The surface covered by this antibody Fv centres on the end of a target helix and the loop and strand that follow it, with another helix on one side and the N-terminal segment on the other. The target is a SUI1 domain-containing protein from Nosematidae. All structures here are predicted, and every statement about binding rests on scoring their interfaces rather than on measurement.

Target sequence: MENGLSEQEIKLIKIKVQHVRNKKITKIENIPSGDCDRVLDILKKKMACGGSKHADGTIQIQGDKTHTDIVNIIKTLVEGCRVEMNGRVS

Starting design: VH: EVQLVQSGRGLVRPGGSLRLSCAASGFTISDASMSWVRQGPGMGLEWVSTILDGVDLSYYVDSVKGRFTISRDNSKDTLFLHMTSLRAEDTAVYYCAKLSRTEESTLYFDSWGQGTLVTVSS VL: DIVMTQSPSTLSASVGDRVTITCRASQSISYFLAWYQQKPGKAPKLLMYKASTLHTGVPSRFSGSGSGTEFTLTISSLQTDDFATYYCQKLGIRTFTFGPGTKVEIK

Numbering is sequential along each chain, not by an antibody scheme. At the start, heavy-chain CDR-H3 makes backbone hydrogen bonds with target Gly80 and Cys81, while CDR-H2 lies against the helices. Light-chain CDR-L1 meets the N-terminal segment, and CDR-L3 covers target Leu77 to Glu79.

The first trial, heavy-chain T102D/S105A, is predicted to weaken binding greatly. In CDR-H3, Thr102 has no steady target contact, whereas Ser105 hydrogen-bonds to the backbone of target Lys75 and Cys81. The pair adds a charge and removes the serine hydroxyl, but the variant cannot be placed reliably, so its new contacts are unknown.

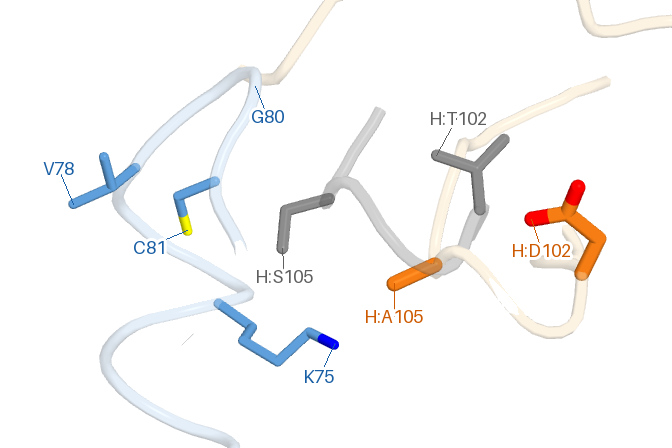
Heavy-chain T102D/S105A overlaid on the earlier pose near target Lys75, Gly80 and Cys81, with old side chains gray, new ones orange and target residues blue. Here and below, any dashes link polar atoms that lie close in one sampled model; the description keeps to bonds found in a majority of the models.

Heavy-chain T106V with light-chain S30I scores far below the starting design. Heavy-chain Thr106 only grazes target Glu79 and Gly80, and light-chain Ser30 hydrogen-bonds to target Glu9. Both substitutions put hydrocarbon in place of a hydroxyl near an acidic residue, though without a dependable pose neither can be singled out.

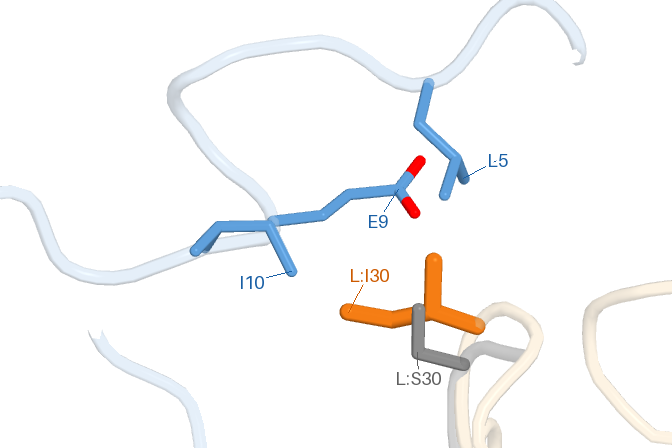
Light-chain S30I superimposed on the earlier pose, beside target Leu5, Glu9 and Ile10.

With heavy-chain T106Y and light-chain F32Q, predicted binding is sharply reduced. Light-chain Phe32 rests against target Ile10, a hydrophobic pairing that glutamine would probably reproduce poorly, and the tyrosine may crowd the target loop. No convincing complex emerges to test either idea.

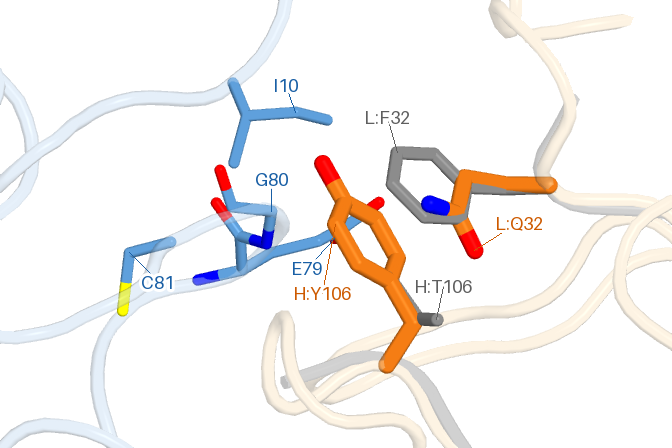
Heavy-chain T106Y and light-chain F32Q on the earlier pose, with target Ile10, Glu79 and Gly80.

Heavy-chain G54L/R101F leaves predicted binding essentially unchanged. In CDR-H2, Leu54 keeps the glycine's backbone hydrogen bond to target Lys46 and adds packing against target Asn72. In CDR-H3, Phe101 leans on target Thr76 where arginine made a hydrogen bond, and elsewhere light-chain Ile93 loses its packing with target Leu77 and Val78. Gains and losses may cancel, and the starting design remains the running best.

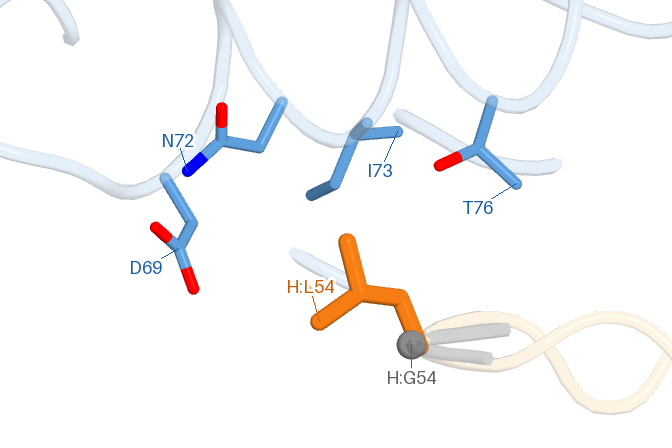
Heavy-chain G54L with target Asp69, Asn72, Ile73 and Thr76.

Heavy-chain E104L plus light-chain L91K is strongly disfavored by the calculation. Heavy-chain Glu104 lies against target Ile10 and Arg82 while its backbone pairs with Gly80 and Cys81; light-chain Leu91 merely brushes target Glu79. Losing a negative charge beside the arginine could matter, as could the added lysine, but the variant's placement is too uncertain to tell.

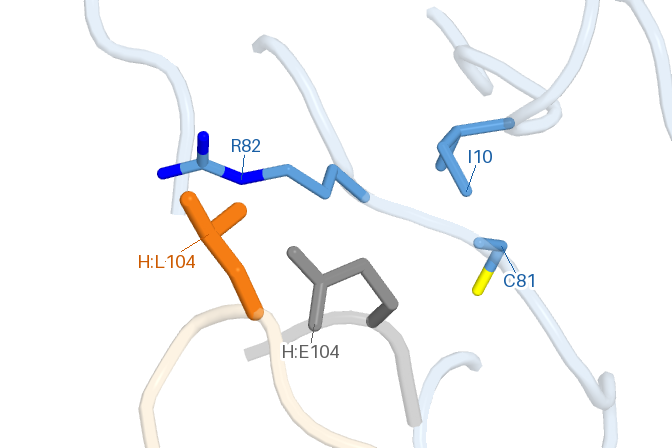
Heavy-chain E104L overlaid on the earlier pose, near target Ile10, Cys81 and Arg82.

Predicted binding with light-chain S30D/F32L is much weaker. Aspartate puts a negative charge where serine bonded to target Glu9, and leucine offers target Ile10 less surface than the aromatic ring did. Repulsion and poorer packing are plausible, although there is no trustworthy pose to show them.

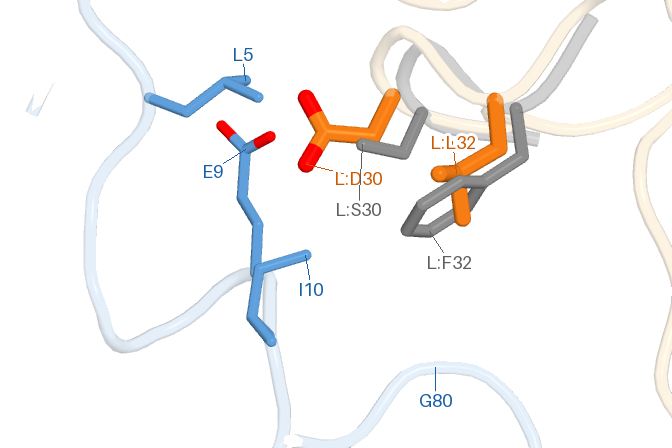
Light-chain S30D/F32L on the earlier pose, with target Glu9, Ile10 and Gly80.

Combining heavy-chain E104L with light-chain I93W also scores far below the running best. Light-chain Ile93 sits on target Leu77, Val78 and Glu79, where tryptophan may be too bulky, and the glutamate beside target Arg82 is again removed. The new contacts are unresolved.

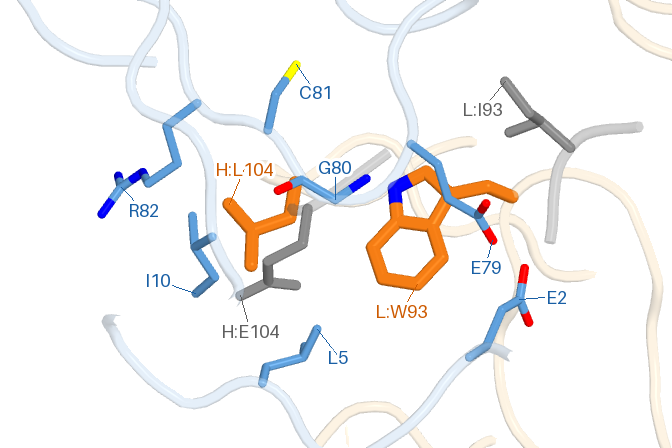
Light-chain I93W and heavy-chain E104L with target Ile10, Glu79, Gly80 and Arg82.

Heavy-chain S105A with light-chain Y31F is predicted to strengthen binding greatly. Heavy-chain Ala105 gives up the serine's hydrogen bonds to target Lys75 and Cys81, yet keeps its packing against Lys75 and its backbone bond to Gly80. Light-chain Phe31 contacts target Ile10, whereas the tyrosine lay on Leu5. Nearby, heavy-chain Arg101 gains a hydrogen bond to target Asn72 and packing with Lys75, and heavy-chain Glu103 settles against target Arg82.

Removing two hydroxyls may let the loops seat more closely. The credit belongs to the pair, particularly as S105A fared so differently alongside T102D. Both substitutions are carried forward in the new running best.

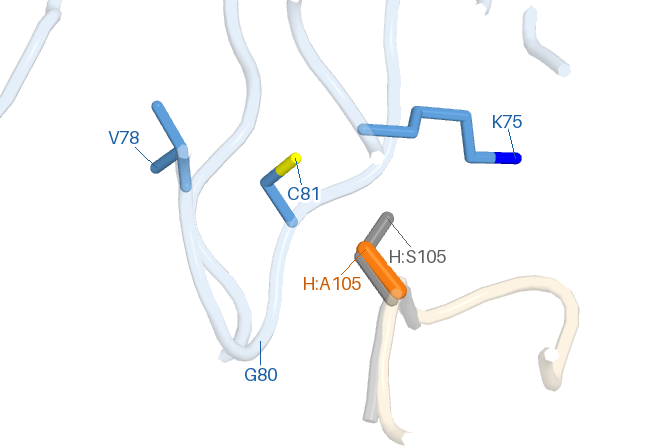
Heavy-chain S105A with target Lys75, Val78, Gly80 and Cys81.

On this background, heavy-chain D53A with light-chain S30I reduces predicted binding severely. Light-chain Ser30 now rests against target Gln8, and heavy-chain Asp53 hardly reaches target Thr76. These modest contacts do not explain why the variant has no reliable pose; the aspartate might help to shape CDR-H2.

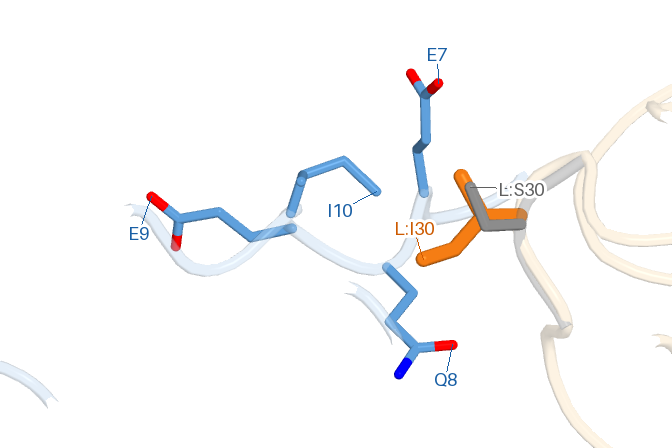
Light-chain S30I superimposed on the earlier pose, beside target Glu7, Gln8, Glu9 and Ile10.

Heavy-chain E103D with light-chain S30T is heavily disfavored by the calculation. Heavy-chain Glu103 forms a salt bridge with target Arg82 and a backbone hydrogen bond to target Lys75. Aspartate, one methylene shorter, may struggle to maintain both. The complex is poorly defined, however, and the threonine's added branch could also contribute.

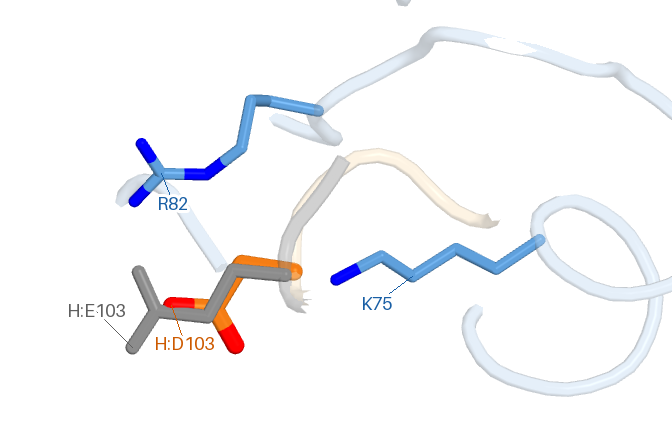
Heavy-chain E103D on the earlier pose, with target Lys75 and Arg82.

Light-chain S28T/I93V scores about level with the running best. Thr28 just reaches target Glu9, where serine had no steady contact. The smaller Val93 keeps packing with target Leu77 and Glu79, loses Val78 and adds a backbone hydrogen bond to Glu79, while heavy-chain Glu103 loses its packing against target Arg82. A compact branched side chain seems sufficient at light-chain position 93, but neither substitution is kept.

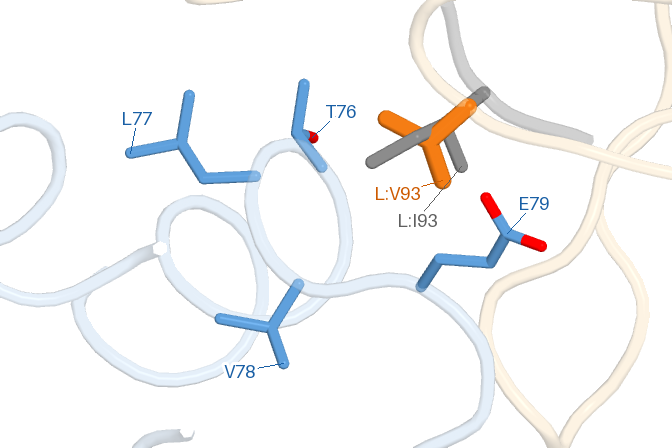
Light-chain I93V with target Thr76, Leu77, Val78 and Glu79.

For heavy-chain R101N with light-chain I93F, predicted binding is far weaker. Heavy-chain Arg101 hydrogen-bonds to target Asn72 and Thr76 and lies along Lys75, a span that asparagine is unlikely to cover. Phenylalanine, like tryptophan earlier, may overfill the site by target Leu77 and Val78. Both explanations are inferences, since the variant has no settled placement.

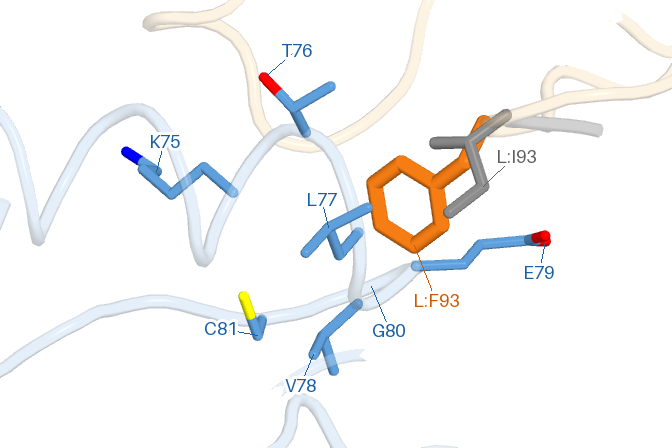
Light-chain I93F overlaid on the earlier pose, along target Lys75 to Cys81.

Heavy-chain R101Y with light-chain S30R scores far below the running best. Tyrosine replaces the arginine's flexible hydrogen-bonding arm on the target helix, and a long cation replaces the serine beside target Gln8. No credible pose results. Since phenylalanine at heavy-chain position 101 was tolerated alongside G54L, an aromatic ring alone is an incomplete explanation.

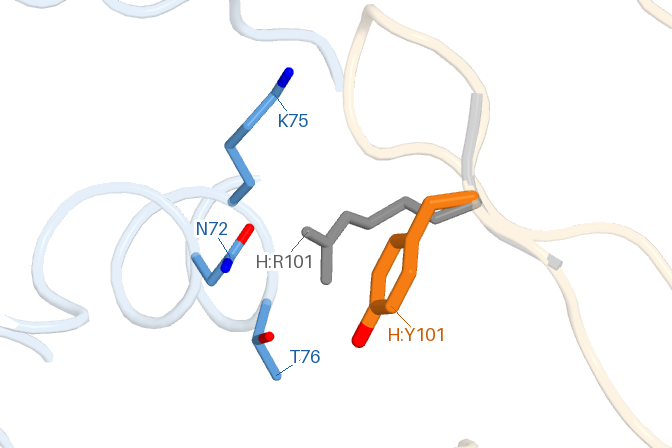
Heavy-chain R101Y on the earlier pose, with target Asn72, Lys75 and Thr76.

Heavy-chain E104Q with light-chain F32Y is predicted to weaken binding drastically. Glutamine preserves the glutamate's shape but removes its charge beside target Arg82, and tyrosine adds a hydroxyl to a ring that lies against target Ile10 and Gly80. Either small change could disturb the fit, and the modelled complex is too uncertain to separate them.

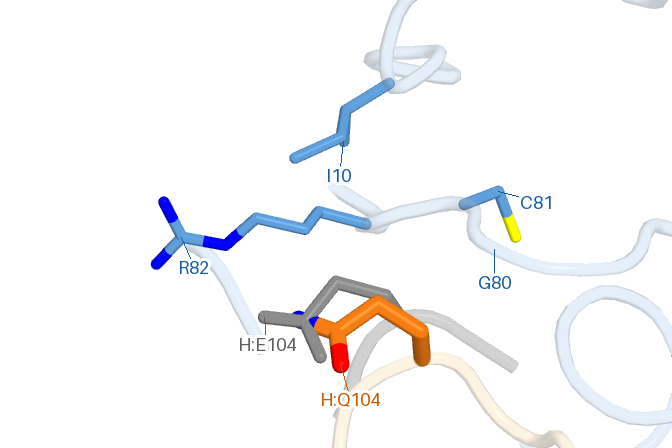
Heavy-chain E104Q with target Ile10, Gly80, Cys81 and Arg82.

With heavy-chain G54L and light-chain S30I, predicted binding is improved. Heavy-chain Leu54 retains the backbone hydrogen bond to target Lys46 and packs against target Asn72 and Ile73, where glycine had no side chain to offer. Light-chain Ile30 meets target Ile10 in place of the serine's contact with Gln8. The added hydrophobic packing plausibly outweighs the loss of the hydrogen bond from heavy-chain Arg101 to target Asn72. Each substitution appeared earlier in pairs that brought no gain, so partners and background seem to matter. Both are kept.

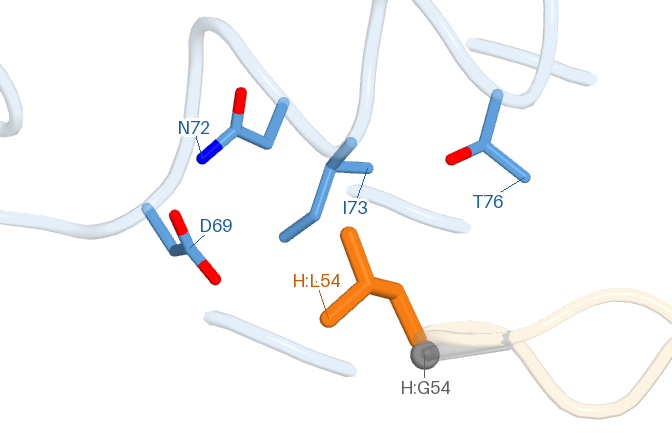
Heavy-chain G54L beside target Asp69, Asn72, Ile73 and Thr76.

The best design overall therefore carries heavy-chain G54L/S105A and light-chain S30I/Y31F. It scores far above the start, and its interface is predicted with confidence.

Final design: VH: EVQLVQSGRGLVRPGGSLRLSCAASGFTISDASMSWVRQGPGMGLEWVSTILDLVDLSYYVDSVKGRFTISRDNSKDTLFLHMTSLRAEDTAVYYCAKLSRTEEATLYFDSWGQGTLVTVSS VL: DIVMTQSPSTLSASVGDRVTITCRASQSIIFFLAWYQQKPGKAPKLLMYKASTLHTGVPSRFSGSGSGTEFTLTISSLQTDDFATYYCQKLGIRTFTFGPGTKVEIK

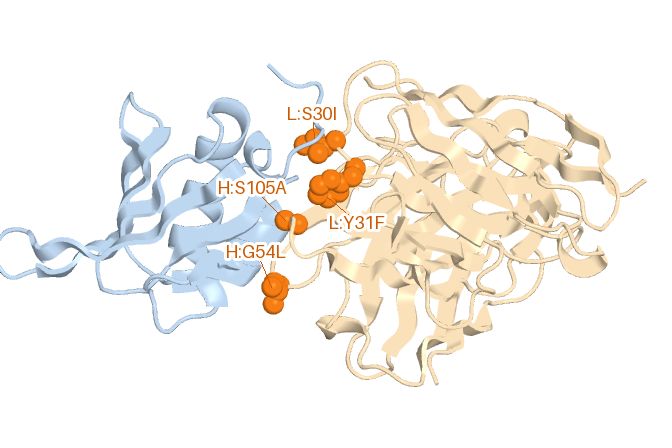
The whole final complex, with the target pale blue, the binder pale orange and the side chains that differ from the start as orange spheres.

The predictions favor a binder that pairs its CDR-H3 backbone with target Gly80 and Cys81 and keeps heavy-chain Glu103 and Glu104, the latter lying against target Ile10 and Arg82. Beside them, a small Ala105 and a long Arg101 contact target Lys75, with the arginine also bonding to Thr76. Hydrophobic side chains are favored on both flanks: heavy-chain Leu52, Leu54, Val55 and Leu57 on the helices, and light-chain Ile30, Phe31 and Phe32 around target Glu7 and Ile10. Light-chain position 93 suits isoleucine or valine. Light-chain Lys90 and Arg94 supply salt bridges to target Glu79 and Asp35, respectively, though neither was varied.

The calculation disfavors designs that shorten heavy-chain Glu103, neutralize Glu104, or replace Asp53, Thr102 or Thr106, as well as those that alter light-chain Phe32 or put an aromatic ring at position 93. Because every substitution came with a partner, these cautions apply most firmly to the combinations tried. Overall, the predictions favor preserving the charged and backbone contacts while fitting nonpolar side chains around them.